# Fitting a minibinder to a GNAT acetyltransferase

On this GNAT-family acetyltransferase from Legionellaceae, an exposed beta strand runs through a loop into a helix. Strand and helix frame a hydrophobic patch bordered by charged side chains, and this is the surface our 63-residue minibinder covers.

The target, possibly one domain of a larger protein: MKLTYESEPRPEDIDFLSQGISEYAYLKKGQQPIEAFAFFMRDTDELIIGGCNGSMYYGCLYIDQLWVDERYRKQGIGKQLIEASECLGKEKKCRFSTINTMDGRL

The starting binder: GPKVTAEQVKRFLESIGIDDPTVTLVRVDEDNPDYAEFLVKAETEKTGGEIAFYWRVNKAQVQ

The predicted pose of the binder on its target:
């Protein structure tokens, strides 16, 4: 058994640690590792008029980008995008973590 | 304070059709001051009550 310090670790060695954490989360919590997703709303000309992307990890739904074209706002598109994302999370048996959502911890 | 506020985020979410969301500041990014992370909660009919998600918001998205 040998302990070493590295000021500039290789990226693949860091990834090895991340994979070990992901395997633990899967074994202990029944949750899949990090999964990326996206939803797009298109008009009749196939132009993107709204969308969101994000990830699901450790039972949490995380949104990165959420956008609706200004011409299409107030038409419920944002609600549809977020509801689709939530439904996808439930289908993949994701659970929201309350660790970062506990009231009064801001 | 953060350059992005919960009220700005709430107004943006309402503008895109998410009605009466609860928006709580979770974390401020000191290295990227145009970003802050929020917990968003809103009612939904399709998933049986309330949806909840984290969103790392860029100030530009909500202006």
């Amino acid at each position: 058994m040998k302990l070493t310090y590295e000021s500039e670790p290789r990226p693949e060695d860091i990834d090895f640690l991340s994979q070990g954490i992901s395997e633990y989360a899967y074994l202990k919590k029944g949750q899949q590792p990090i999964e990326a997703f996206a939803f797009f709303m298109r008009d009749t000309d196939e132009l993107i008029i709204g969308g969101c992307n994000g990830s699901m990890y450790y039972g949490c739904l995380y949104i990165d980008q959420l956008w609706v074209d200004e011409r299409y706002r107030k038409q419920g598109i944002g609600k549809q995008l977020i509801e689709a994302s939530e439904c996808l999370g439930k289908e993949k048996k994701c659970r929201f973590s309350t660790i970062n959502t506990m009231d009064g911890r801001l | 304070g953060p350059k992005v506020t919960a009220e700005q985020v709430k107004r943006f979410l309402e503008s895109i059709g998410i009605d009466d969301p609860t928006v709580t500041l979770v974390r401020v990014d000191e290295d990227n001051p145009d970003y802050a992370e929020f917990l968003v909660k809103a009612e939904t009919e399709k998933t049986g009550g309330e949806i909840a998600f984290y969103w790392r918001v860029n100030k530009a998205q909500v202006q």

Every structure and effect on binding here comes from computed models of the complex, with nothing measured. Each mutant is built from the running best, initially the starting binder, and compared with it. Residues belong to the binder unless marked as the target's.

## 1. S15W and L25V

Problem: S15, in the first helix, shares a backbone hydrogen bond with target K74, while L25, in the first strand, has no steady target contact. What do S15W and L25V do?

Solution: Predicted affinity is far lower, and no reliable binding pose emerges. Tryptophan may crowd the target's loop, or valine may loosen the binder's fold.

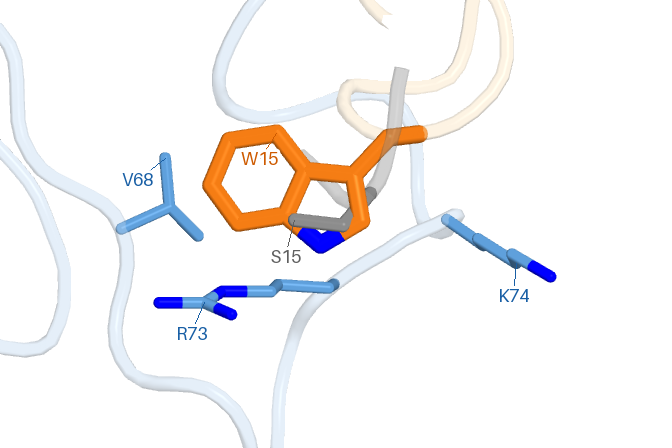
S15W near target V68, R73 and K74, with the old side chain gray, the new one orange and target residues blue. These views use one predicted model apiece and draw its polar contacts as dashes; the text counts only contacts that most of the models share.

## 2. T47V, I51Y and Q61H

Problem: Loop residue T47 touches target E86 and K90, third-strand I51 rests against target I82 and E86, and loop residue Q61 hydrogen-bonds to the backbone of target L66. How do T47V, I51Y and Q61H fare?

Solution: The calculation disfavors them and leaves the binder's placement uncertain. Tyrosine may fit poorly against the target helix, though any of the three could be responsible.

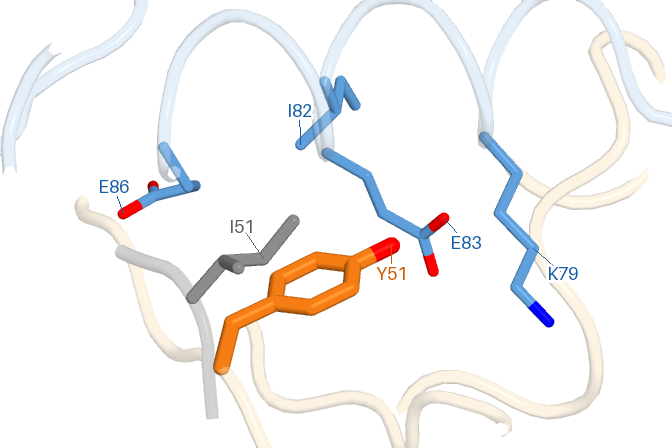
I51Y beside target K79, I82, E83 and E86.

## 3. S15W, L39T and A52W

Problem: S15 bonds to target K74 through its backbone, second-strand L39 makes no lasting target contact, and third-strand A52 grazes target L61 and E86. What follows from S15W, L39T and A52W?

Solution: A large predicted loss, with no convincing pose. Two bulky rings and a more polar strand could disturb either docking or folding.

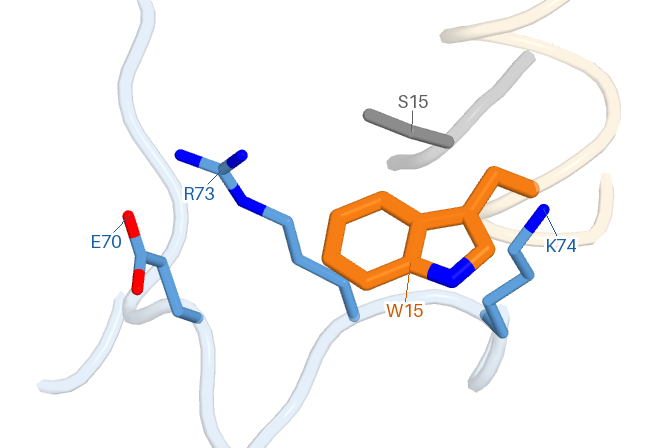
S15W overlaid on the running best's pose, near target E70, R73 and K74.

## 4. S15W, K46R and A52W

Problem: Loop residue K46 leans on target E83. What if K46R, which keeps the positive charge, accompanies S15W and A52W?

Solution: This mutant is strongly disfavored by the calculation and cannot be placed reliably. Every mutant carrying S15W shows a large predicted loss, which casts suspicion on that mutation without isolating it.

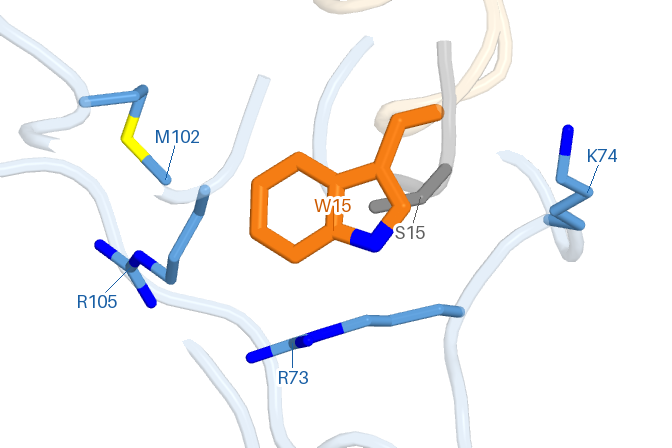
S15W with target R73, K74, M102 and R105.

## 5. I16L and E45N

Problem: I16, in the first helix, nestles among target L66, V68, R73 and G78, sharing a backbone hydrogen bond with the last. Loop residue E45 only brushes target E83. How much do I16L and E45N matter?

Solution: They are predicted to diminish binding sharply, and the pose is unresolved. Leucine matches isoleucine in size but branches differently, so this pocket may be selective about shape.

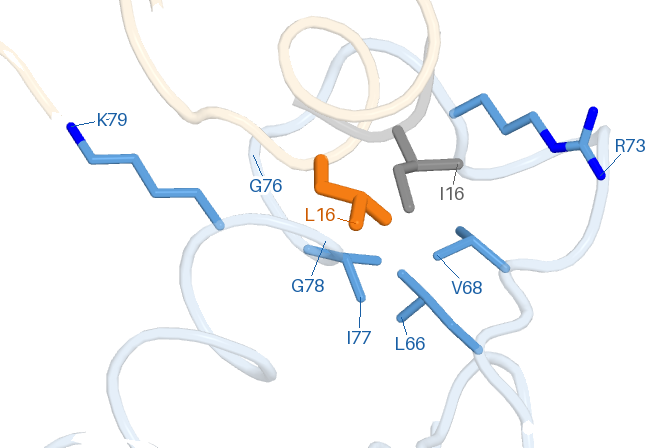
I16L overlaid on the running best's pose, among target L66, V68, R73 and G78.

## 6. I51L, R56Y and Q61V

Problem: I51 meets target I82 and E86, third-strand R56 skims target I63 and D64, and Q61 bonds to target L66. What comes of I51L, R56Y and Q61V?

Solution: Predicted affinity is lower, with no dependable model of the contacts. Valine lacks a hydrogen-bonding side chain, and tyrosine removes a positive charge near target D64. Either might contribute.

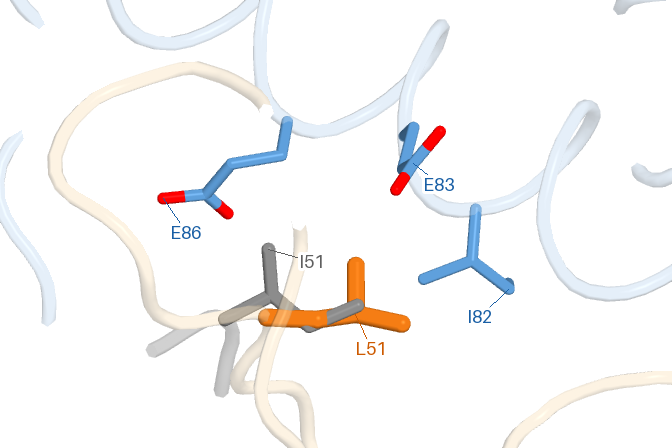
I51L overlaid on the running best's pose, beside target I82, E83 and E86.

## 7. Y54R and W55I

Problem: In the third strand, Y54 lies against target C60 and Y62 and pairs its backbone with target L61 and I63. W55 covers target I63 and L66 and hydrogen-bonds to the backbone of target D64. What happens with Y54R and W55I?

Solution: The pair is predicted to be damaging, and the docking is doubtful. Losing both rings plausibly strips away the packing around the paired strands.

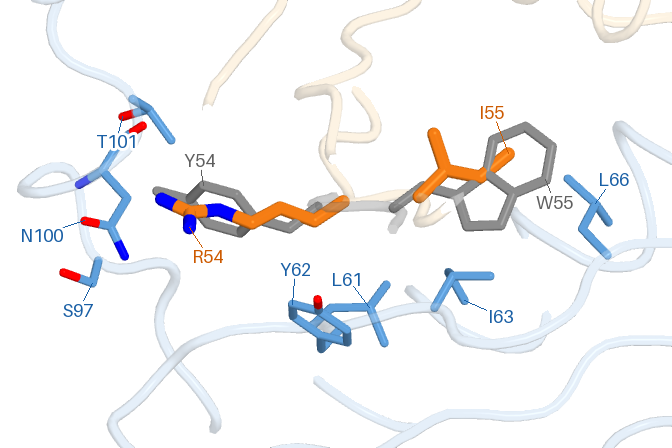
Y54R and W55I overlaid on the running best's pose, near target L61, Y62, I63 and L66.

## 8. F53M and Y54V

Problem: Third-strand F53 sits among target L61, I63 and I82, while Y54 faces target C60 and Y62. How do F53M and Y54V, both hydrophobic replacements, compare?

Solution: They bring a predicted loss and no settled pose. Hydrophobicity alone may not replace the broad faces of aromatic rings.

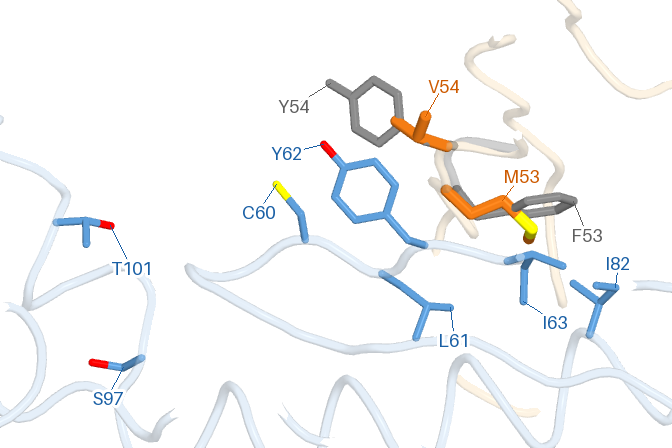
F53M and Y54V with target C60, L61, Y62, I63 and I82.

## 9. E45P and F53Y

Problem: E45 hardly reaches target E83, whereas F53 occupies the hydrophobic patch. What is the effect of E45P with F53Y?

Solution: The calculation disfavors this mutant, whose position stays unclear. A hydroxyl may be costly to bury in the patch, and proline could strain the loop.

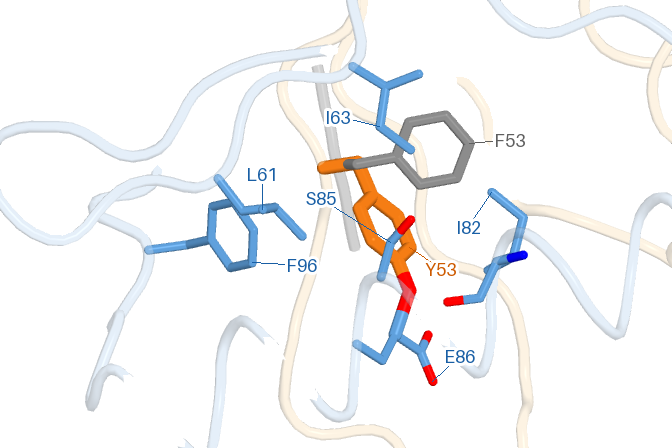
F53Y among target L61, I63, I82, S85 and E86.

## 10. E37D and L39F

Problem: In the second strand, E37 lightly touches target Y62 and L39 has no consistent target partner. Do E37D and L39F make a difference?

Solution: Predicted affinity falls steeply, without a trustworthy pose. The interface contacts do not explain this, though the binder's own packing may suffer.

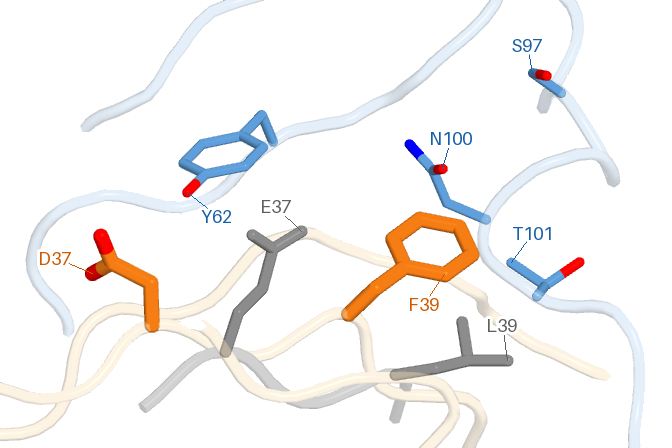
E37D and L39F overlaid on the running best's pose, near target Y62, S97, N100 and T101.

## 11. E37Y, I51Y and Q61H

Problem: E37 grazes target Y62, I51 contacts the target helix, and Q61 bonds to the target strand. How do I51Y and Q61H behave alongside E37Y?

Solution: The combination is predicted to diminish binding, and its geometry is uncertain. Mutant 2 shares I51Y and Q61H, suggesting that at least one is unfavorable. The starting binder remains the running best.

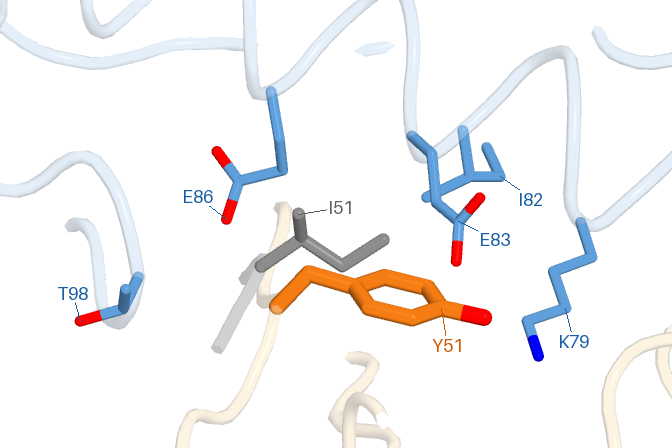
I51Y near target K79, I82, E83 and E86.

## 12. Y35R and T44S

Problem: Second-strand Y35 has no stable target contact, while loop residue T44 touches and hydrogen-bonds to target E83. Where do Y35R and T44S lead?

Solution: To a large predicted gain, and both mutations enter the running best. R35 forms a salt bridge with target D64, and S44 keeps threonine's contacts. Nearby, T47 shifts its packing from target E86 to target E83, and A52 gains a backbone hydrogen bond to target E86. The new charge pair is an appealing explanation, but neither mutation is tested alone.

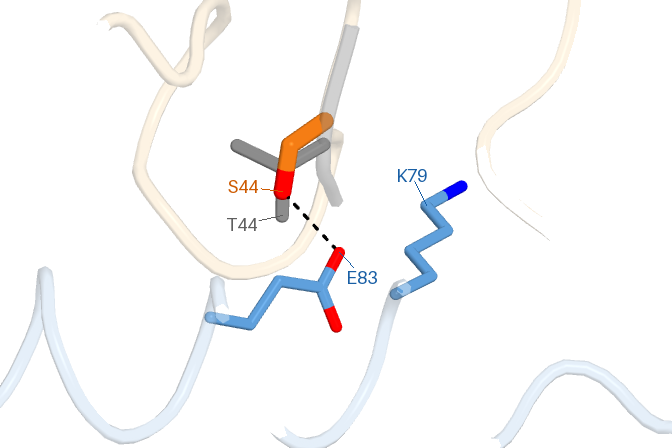
T44S beside target K79 and E83.

## 13. F12Y, T47S and Y54F

Problem: F12, in the first helix, brushes target L66 and R73. T47 touches target E83 and has a backbone hydrogen bond to target K90, and Y54 lies against target C60 and Y62. What do F12Y, T47S and Y54F change?

Solution: They are predicted to boost binding greatly, and all three are carried forward. S47 trades threonine's contacts for a hydrogen bond to target E86, while Y12 remains peripheral. F54 preserves both packing and strand pairing, so the tyrosine hydroxyl appears dispensable. Elsewhere, F53 now reaches target L66, and S44 loses its packing against target E83. The gain may reflect a better-seated loop and strand.

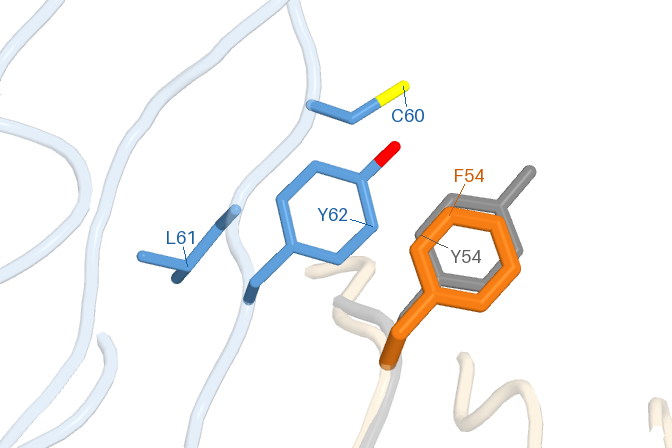
Y54F against target C60, L61 and Y62.

## 14. I16V and W55R

Problem: I16 fills its pocket by the target loop, and W55 covers target I63 and L66. How does the running best respond to I16V and W55R?

Solution: Predicted affinity is much lower, and no credible pose remains. Valine may underfill the pocket, while arginine would bring charge onto a hydrophobic surface.

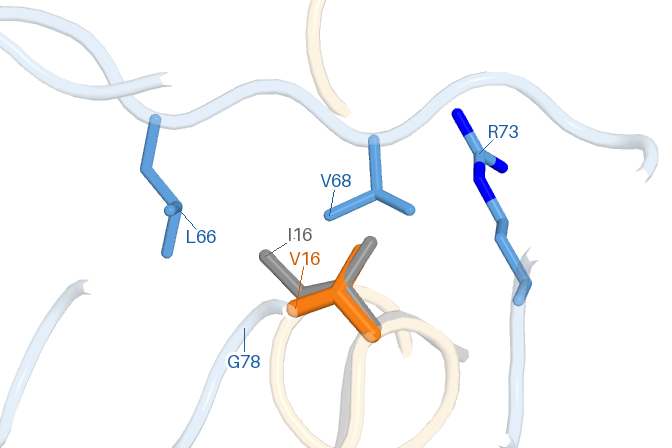
I16V among target L66, V68, R73 and G78.

## 15. K46N and W55E

Problem: K46 rests on target E83, and W55 combines its packing with a hydrogen bond to the backbone of target D64. What about K46N and W55E?

Solution: These are predicted to be severely damaging, leaving the complex poorly defined. Glutamate sacrifices the ring and may repel target D64, while asparagine removes a positive charge beside target E83.

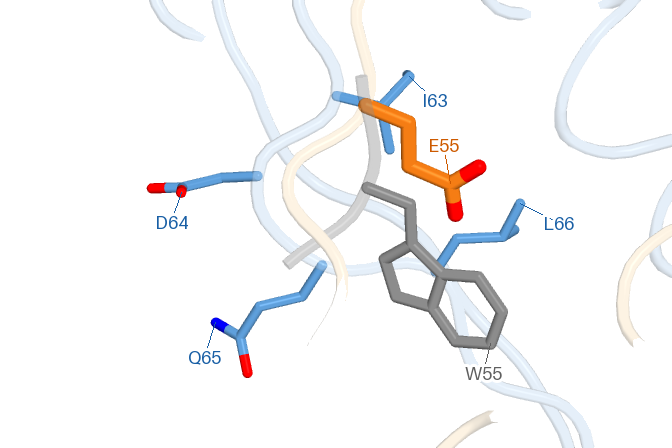
W55E near target I63, D64, Q65 and L66.

## 16. S47R and F53M

Problem: S47 hydrogen-bonds to target E86, and F53 contacts target L61, I63, L66 and I82. What results from S47R and F53M?

Solution: The calculation disfavors the pair, so the running best stands. R47 forms a salt bridge with target E86 and touches target E83 and C87, while I18, S44 and I51 gain contacts on the target helix. However, M53 misses target L66, and A52 loses its hydrogen bond. Extra contacts along the helix apparently do not offset these losses.

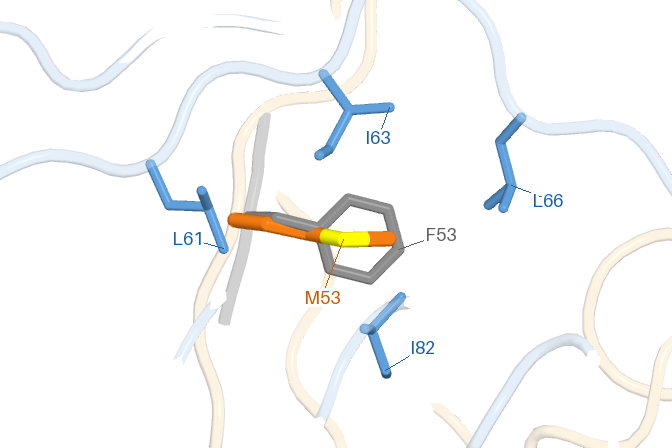
F53M among target L61, I63, L66 and I82.

## What this target wants

The best design overall is mutant 13, which carries F12Y, Y35R, T44S, T47S and Y54F. Its interface is confidently modelled, and its predicted affinity is far higher than the starting binder's.

Its sequence: GPKVTAEQVKRYLESIGIDDPTVTLVRVDEDNPDRAEFLVKAESEKSGGEIAFFWRVNKAQVQ

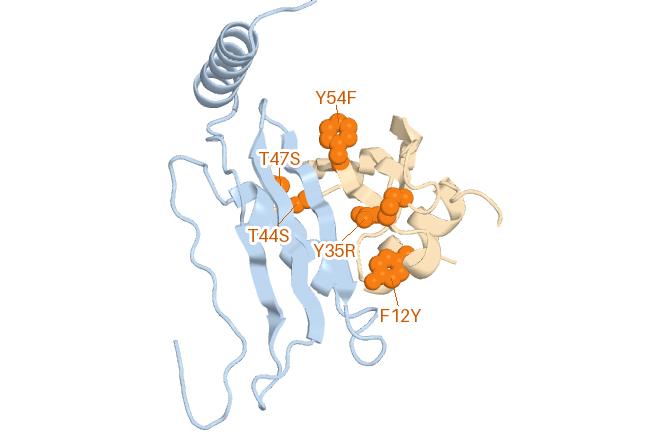
The final complex, with the target pale blue, the binder pale orange and side chains that differ from the start as orange spheres.

The predictions favor a binder strand that pairs with the backbone of target L61 and I63 and carries aromatic side chains: phenylalanine at 53 and 54, and tryptophan at 55. They also favor keeping isoleucine at 16, in the pocket by target L66 and V68, and at 51, against target I82.

Around that core, the favored design answers the target's acidic residues with polar partners. R35 and R56 form salt bridges with target D64, while S44 and S47 hydrogen-bond to target E83 and E86, respectively. Q61 adds a hydrogen bond to the backbone of target L66.

The calculation disfavors mutants with tryptophan at 15, reshaped side chains at 16 or 51, nonaromatic residues at 53 to 55, or replacements for L39. Because every mutant combines mutations, these preferences are inferences, but together they favor preserving the hydrophobic core's shape and tuning the polar contacts around it.